# Substitutions in a nanobody against an archaeal helix-turn-helix protein

The nanobody covered a surface formed by a helix near the target's C-terminus, a neighbouring loop and strand, and the target's N-terminal tip. The target was an archaeal helix-turn-helix type 11 domain-containing protein, possibly a single domain of it. All structures and binding outcomes here were computed, not measured.

Target sequence: MDNLTTNERAIVFVLMNSDLKLSYEDLAAMLGKRKSTIRGQVNSIKQKSEGLIEEIIGENNKKRVFIPEQTRDLLLKTNKVRNKGKR

Starting nanobody: QVQLVESGGGLVQAGGSLRLSCAASGFLSREDLMRWYRQAPGKEREWVAAILLDDGKTYYADSVKGRFTISRDNAKNTVYLQMNSLKPEDTAVYYCNVFRVTPDRLVKSYWGQGTQVTVSA

Computed backbone of the complex, before any changes:
Amino acid sequence: MDNLTTNERAIVFVLMNSDLKLSYEDLAAMLGKRKSTIRGQVNSIKQKSEGLIEEIIGENNKKRVFIPEQTRDLLLKTNKVRNKGKR
Amino acid sequence: QVQLVESGGGLVQAGGSLRLSCAASGFLSREDLMRWYRQAPGKEREWVAAILLDDGKTYYADSVKGRFTISRDNAKNTVYLQMNSLKPEDTAVYYCNVFRVTPDRLVKSYWGQGTQVTVSA
Repeated sequence: MDNLTTNERAIVFVLMNSDLKLSYEDLAAMLGKRKSTIRGQVNSIKQKSEGLIEEIIGENNKKRVFIPEQTRDLLLKTNKVRNKGKR
Repeated sequence: QVQLVESGGGLVQAGGSLRLSCAASGFLSREDLMRWYRQAPGKEREWVAAILLDDGKTYYADSVKGRFTISRDNAKNTVYLQMNSLKPEDTAVYYCNVFRVTPDRLVKSYWGQGTQVTVSA
């Protein structure tokens, strides 16, 4: 996660706080960027952080991106442990 | 750094059962997420099940809920996938994965080489 750019972290933040799987159009609208920019940034996250973000074909045959529940749970627990100083 | 070896694959009739093992060598953290994926020929790799090593919480893809059970042996650094009521569509190479956030906040993913599961009609 520390190897991500600020823009890439913004995408991760949105996905961590969304109950829904989001299309590239959704992310573009939420972050005020072009869809092509979001697609490039998601591809970069996937290369830098393998297994963090997943894609599926959602409603209306649109690709949707999300952070799976098991992955979100790991990330939240890792933050709690490190914030408490436990390892 | 972490090496994973899957075993337990084979040929089985529909309705049968198999138990896959994933033995880890090297250091596992109790903050690791152990996952099973599978890949059928010509398809993308798909997630199947996961277990958090911290508290043992388990997760399953909808396609396997009620049929597959993930578990671990804390003493042996080994994770298991019990596969019951197997169907031909479960045929795939099954991969074990460790997903880790390092102390310096990098995401790391470690994969085994896979074990073949073939379910005949």

Residues are numbered sequentially along each chain, not by an antibody scheme. Target residues are labelled as such, and all others belong to the binder. Each variant was built on and compared with the baseline, the best design up to that point.

## 1. A50S and L52I

In CDR2, A50 lay against target Q70, and L52 against target L74 and K77. The substitutions were predicted to leave the stability of the complex about unchanged, and neither was kept. S50 only grazed target Q70, and I52 retained target L74 alone. Gains elsewhere, including V101 against target L74 and L75, may have offset the losses.

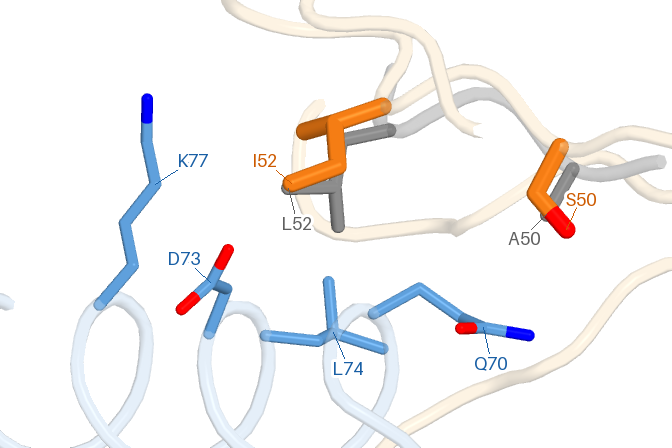
A50S and L52I with target Q70, D73, L74 and K77; in all close-ups, old side chains are gray, new ones orange and target residues blue. Dashes in these pictures mark polar contacts in a single prediction; the description keeps to bonds found in a majority of the models.

## 2. L52V and Y59F

L52 touched target L74 and K77, while Y59, also in CDR2, lay along target E69, Q70 and D73 and hydrogen-bonded to the last. This pair was predicted to destabilize the complex and was dropped. No reliable pose emerged. Valine has less reach and phenylalanine lacks the hydroxyl, so either could have loosened the hold on the helix.

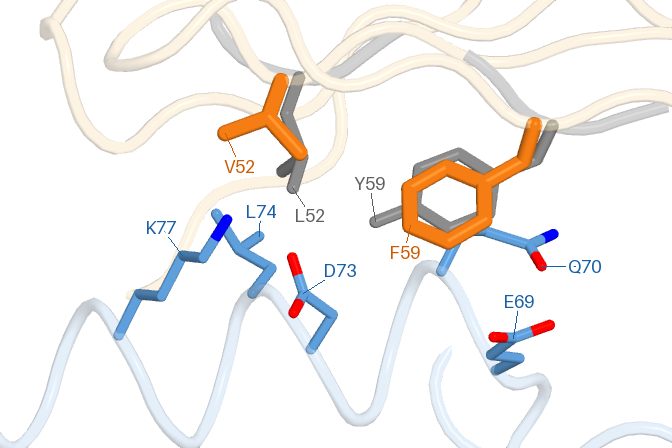
L52V and Y59F with target E69, Q70, D73, L74 and K77.

## 3. D54Y and L106G

D54 in CDR2 formed a salt bridge with target K77, and L106 in CDR3 rested on target N3. Together the substitutions were predicted to stabilize the complex, and the variant became the baseline. Y54 lay against target K77, G106 brushed target M1, L52 gained target D73, and V101 gained target L74. A ring may suit the lysine's hydrocarbon stem, and glycine may let CDR3 settle, but their contributions could not be separated.

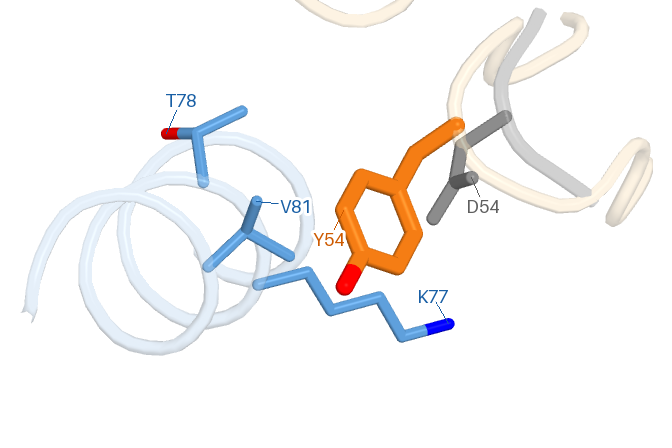
D54Y with target K77, T78 and V81.

## 4. K57F and D104L

K57 in CDR2 was salt-bridged to target D73, and D104 in CDR3 touched the like-charged target D2. Strong destabilization of the complex was predicted, so the baseline stood. The variant could not be placed with confidence. Losing the salt bridge and adding hydrophobic groups near acidic residues may have outweighed any relief of repulsion.

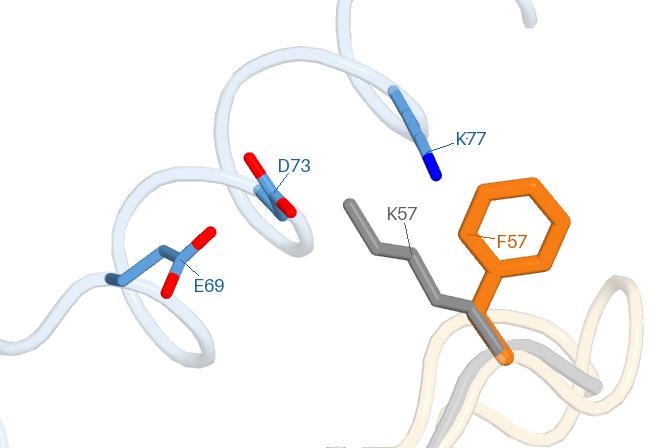
K57F with target E69, D73 and K77, the variant laid onto the earlier design's pose.

## 5. E31D and Y59E

E31 in CDR1 rested on target T78, and Y59 still lay along target E69, Q70 and D73, with its hydrogen bond to the aspartate. The variant was predicted to stabilize the complex, and both substitutions were carried forward.

The pose shifted, and D31 formed a salt bridge with target K77. E59 contacted target P68, E69 and Q70, hydrogen-bonding to the backbone of the latter two. These begin a helix, where free backbone amides welcome a carboxylate, which may have compensated for the nearby charge of target E69. R35 gained a salt bridge with target E54, while W47 and A50 left target Q70.

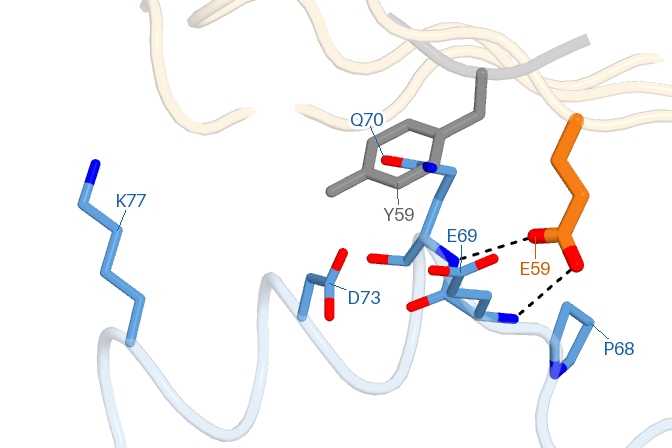
Y59E with target P68, E69, Q70, D73 and K77.

## 6. E59Q and D104Y

E59 held the start of the target helix, whereas D104 now had no consistent partner. The pair was set aside, being predicted to destabilize the complex greatly. Q59 kept the backbone hydrogen bonds but lost target P68, and Y104 barely reached target R82. W47 lost target F66 and P68, and T102 lost its backbone bond to target R82, suggesting a loosening at both ends of the helix.

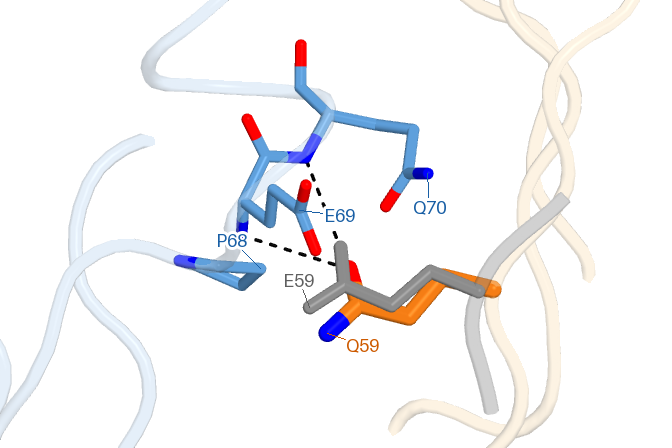
E59Q with target P68, E69 and Q70.

## 7. R105K and S109E

In CDR3, R105 lay against target R82 and hydrogen-bonded to target N83, while S109 touched target E50 and bonded to its backbone. These changes were predicted to destabilize the complex severely and were discarded. No dependable pose was found. Glutamate could have been repelled by target E50, and lysine offers fewer ways to hydrogen-bond than arginine.

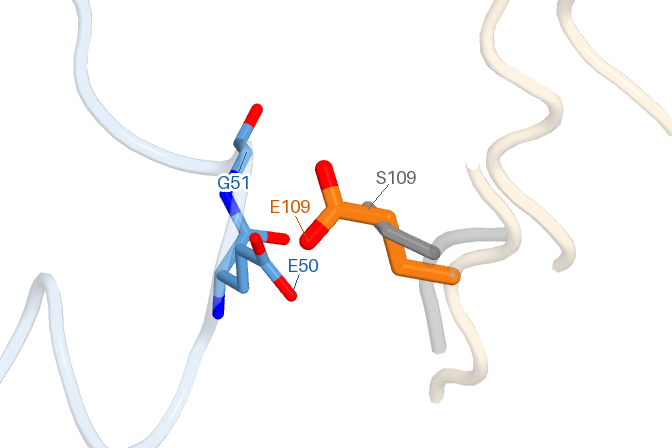
S109E with target E50 and G51, the variant laid onto the earlier design's pose.

## 8. F99H and T102E

F99 in CDR3 sat among target G51, L52, T71 and L74, and the backbone of T102 bonded to target R82. The prediction was a large destabilization of the complex, and neither change was retained. The binding geometry was uncertain. Polar histidine plausibly suited this largely nonpolar patch less well, though T102E may also have contributed.

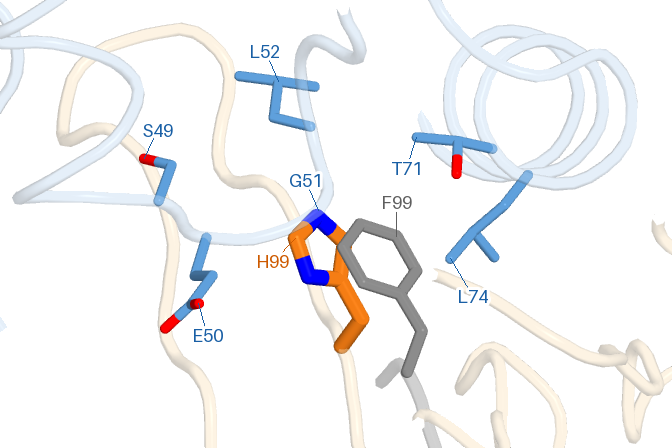
F99H with target S49, E50, G51, L52, T71 and L74.

## 9. P103I and S109I

P103 in CDR3 made a backbone hydrogen bond to target R82, and S109 bonded to the backbone of target E50. Predicted to destabilize the complex markedly, the variant did not replace the baseline. It had no trustworthy pose. Isoleucine supplies neither proline's backbone constraint nor serine's hydroxyl, and either loss might have mattered.

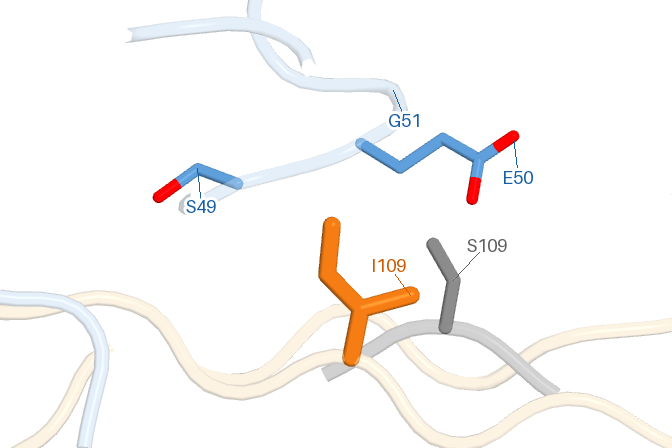
S109I with target S49, E50 and G51.

## 10. V101I and G106Y

V101 in CDR3 touched target L74 and T78, and G106 skimmed target D2. Enlarging both was predicted to destabilize the complex substantially, and the baseline was kept. I101 exchanged target T78 for target L75, and Y106 rested on target N3. These contacts did not explain the size of the loss, although CDR3 may have needed glycine's flexibility.

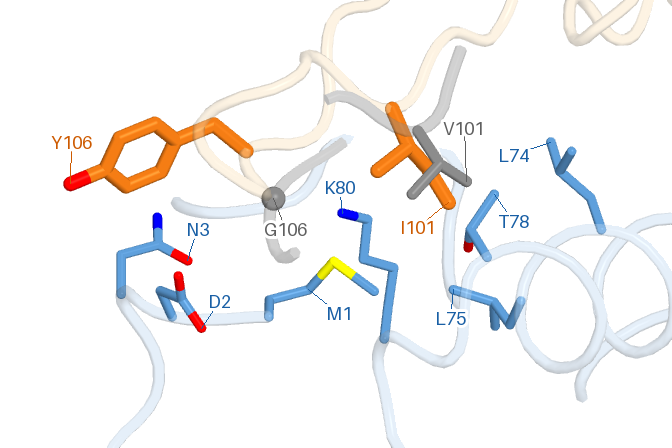
V101I and G106Y with target M1, D2, N3, L74, L75 and T78.

## 11. L33I and K57L

L33 in CDR1 lay against target Q70 and T71, while K57 now made only glancing contact with target Q70. The complex was predicted to be strongly destabilized, and the pair was dropped. No pose was well supported. Isoleucine's branch near the backbone may have fitted the helix poorly, or leucine may have been unsuited to the polar surroundings of position 57.

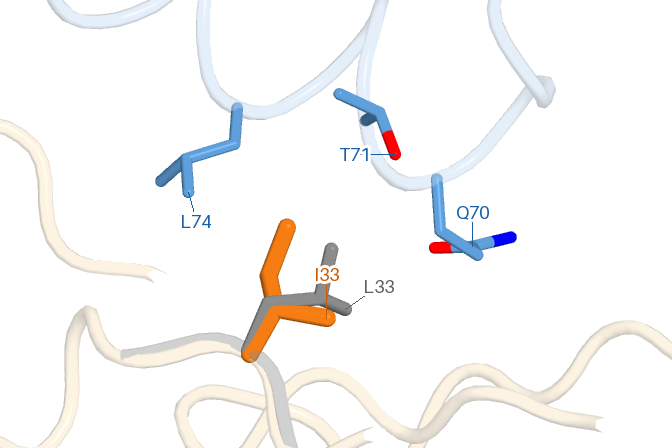
L33I with target Q70, T71 and L74, the variant laid onto the earlier design's pose.

## 12. Y54E and E59Q

Y54 by now only brushed target K77, and E59 contacted target P68, E69 and Q70. This combination was predicted to destabilize the complex and was not adopted. The binder's E54 formed a salt bridge with target K77, and K57 gained a backbone bond to target Q70. Q59 again kept its hydrogen bonds but lost target P68, hinting that those bonds alone did not reproduce glutamate's fit.

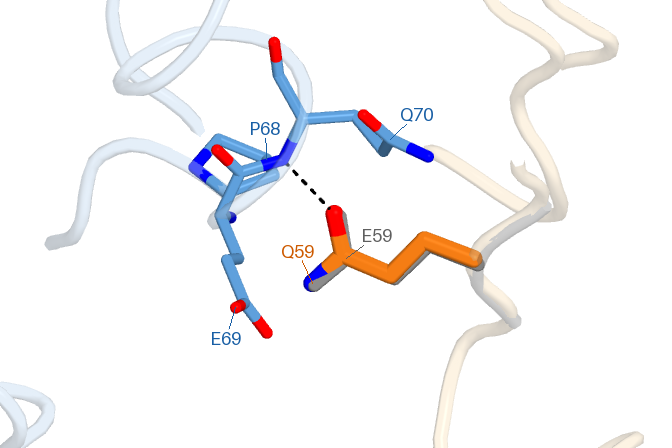
E59Q with target P68, E69 and Q70.

## 13. E59Y and P103S

E59 bonded to the backbone of target E69 and Q70, and the backbone of P103 to target R82. A large destabilization of the complex was predicted, leaving the baseline in place. Y59 recovered its original contacts, including the bond to target D73, while S103 had no steady partner. W47 and A50 returned to target Q70, and R35 lost its salt bridge with target E54. Tyrosine appeared to favor the earlier arrangement.

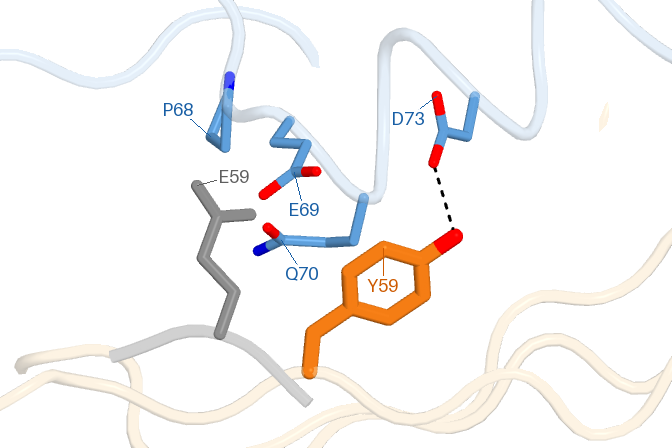
E59Y with target P68, E69, Q70 and D73.

## 14. D31Q and L52I

D31 was salt-bridged to target K77, and L52 touched target L74. The substitutions were predicted to destabilize the complex sharply, so neither was kept. Q31 merely grazed target L74, K77 and T78, I52 moved to target Q70, and T102 lost its bond to target R82. Since L52I had been tolerated in variant 1, the lost salt bridge was the likelier cause, although that baseline differed.

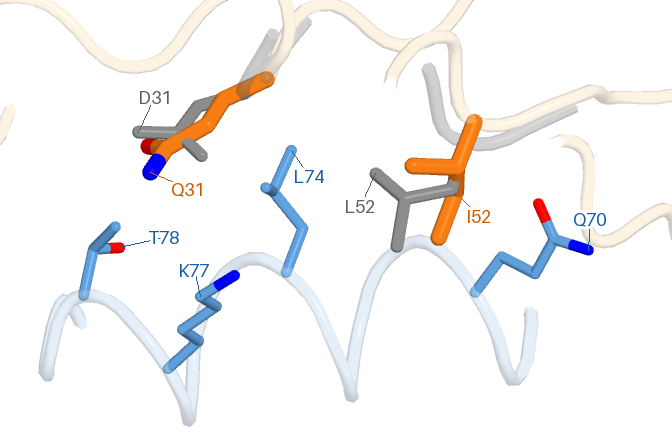
D31Q and L52I with target Q70, L74, K77 and T78.

## 15. D31F and E59Y

D31 paired with target K77, and E59 held the start of the helix. Replacing both with aromatic residues was predicted to destabilize the complex heavily, and the baseline remained. The binder shifted to another patch, with F31 on target A29 and Y59 against target L20, D26 and R64, hydrogen-bonded to the aspartate. Removing both acids may have left too little to hold the previous pose.

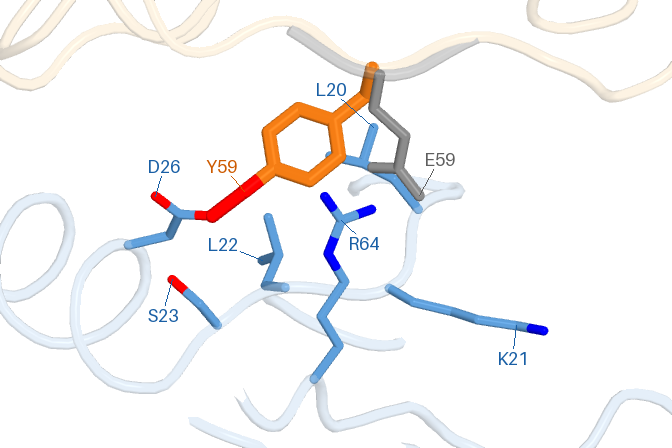
E59Y with target L20, D26 and R64, the old binder laid onto the new pose.

## 16. D104F and V107F

D104 had no stable contact, while V107 in CDR3 touched target S49 and made a backbone bond to target D2. The variant was predicted to destabilize the complex greatly and was discarded. F104 skimmed target D2, and F107 reached target M1, S49, L52 and L75. However, the backbone bond disappeared and S109 lost packing against target E50, so the added bulk may have displaced the loop.

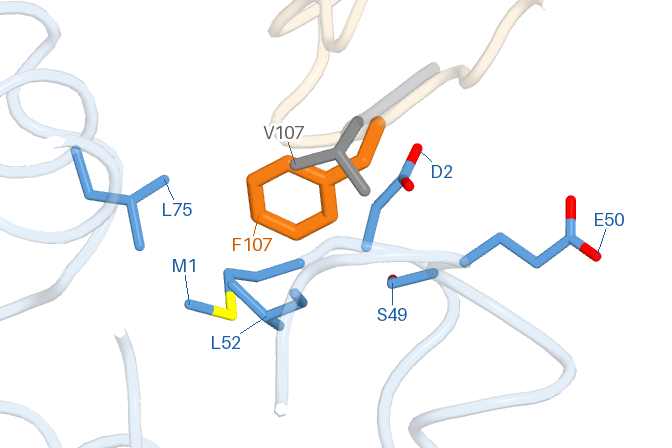
V107F with target M1, D2, S49, E50, L52 and L75.

## 17. E59Y and V107I

E59 bonded to the backbone of target E69 and Q70, and V107 touched target S49 and bonded to target D2. Severe destabilization of the complex was predicted, and the pair was not retained. The pose shifted, with Y59 again bonding to target D73. I107 touched target M1 and S49 but lacked the backbone bond. A salt bridge from K57 to target D73 apparently did not compensate as R35 and Y37 lost contacts with target E54.

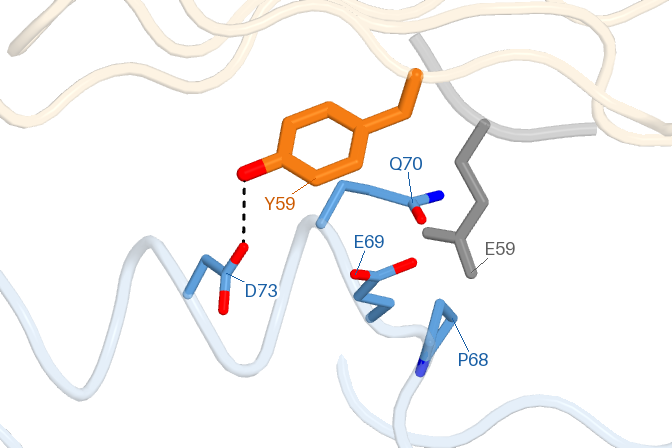
E59Y with target P68, E69, Q70 and D73.

## The final design and what the target favors

The best design was variant 5, carrying E31D, D54Y, Y59E and L106G. It was predicted to form a far more stable complex than the starting nanobody, with moderate confidence in the interface.

Final nanobody: QVQLVESGGGLVQAGGSLRLSCAASGFLSRDDLMRWYRQAPGKEREWVAAILLYDGKTEYADSVKGRFTISRDNAKNTVYLQMNSLKPEDTAVYYCNVFRVTPDRGVKSYWGQGTQVTVSA

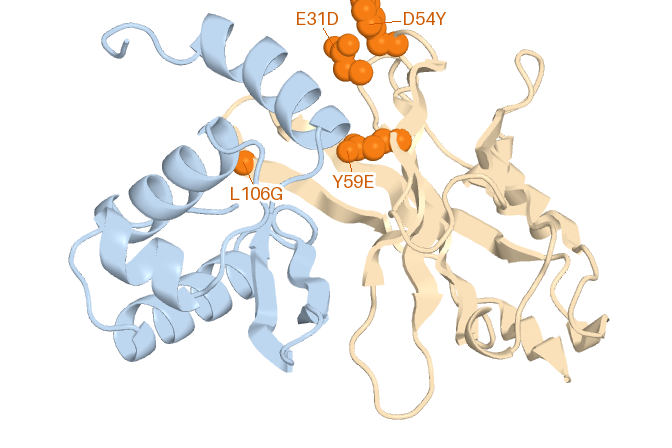
The final complex, with the target pale blue, the binder pale orange and side chains that differ from the start as orange spheres.

Because substitutions came in pairs, preferences at single positions remain inferences. The predictions favored an acid at each of two points along the target helix: E59 at the backbone of target E69 and Q70, and D31 opposite target K77. Between them, they favored nonpolar side chains, with L33 on target Q70 and T71, L52 and V101 on target L74, and F99 between the helix and the loop at target G51 and L52. Tyrosine at 54 fared better than either acid.

Polar contacts completed the modelled interface. R35 and Y37 engaged target E54, S109 and W111 bonded to target E50, and R105 bonded to target N83. The CDR3 backbone held target R82 through T102 and P103, and target D2 through V107, with glycine favored at 106.

The predictions argued against giving up the acids at 31 and 59, making 99 polar, replacing P103 or the hydroxyl at 109, and adding bulk at 101, 106 or 107. Hydrophobic or aromatic residues at 57 and 104 also appeared only in variants with weaker predicted binding. Extra packing or a new salt bridge was generally not favored when existing backbone bonds or contacts with target E54 were lost.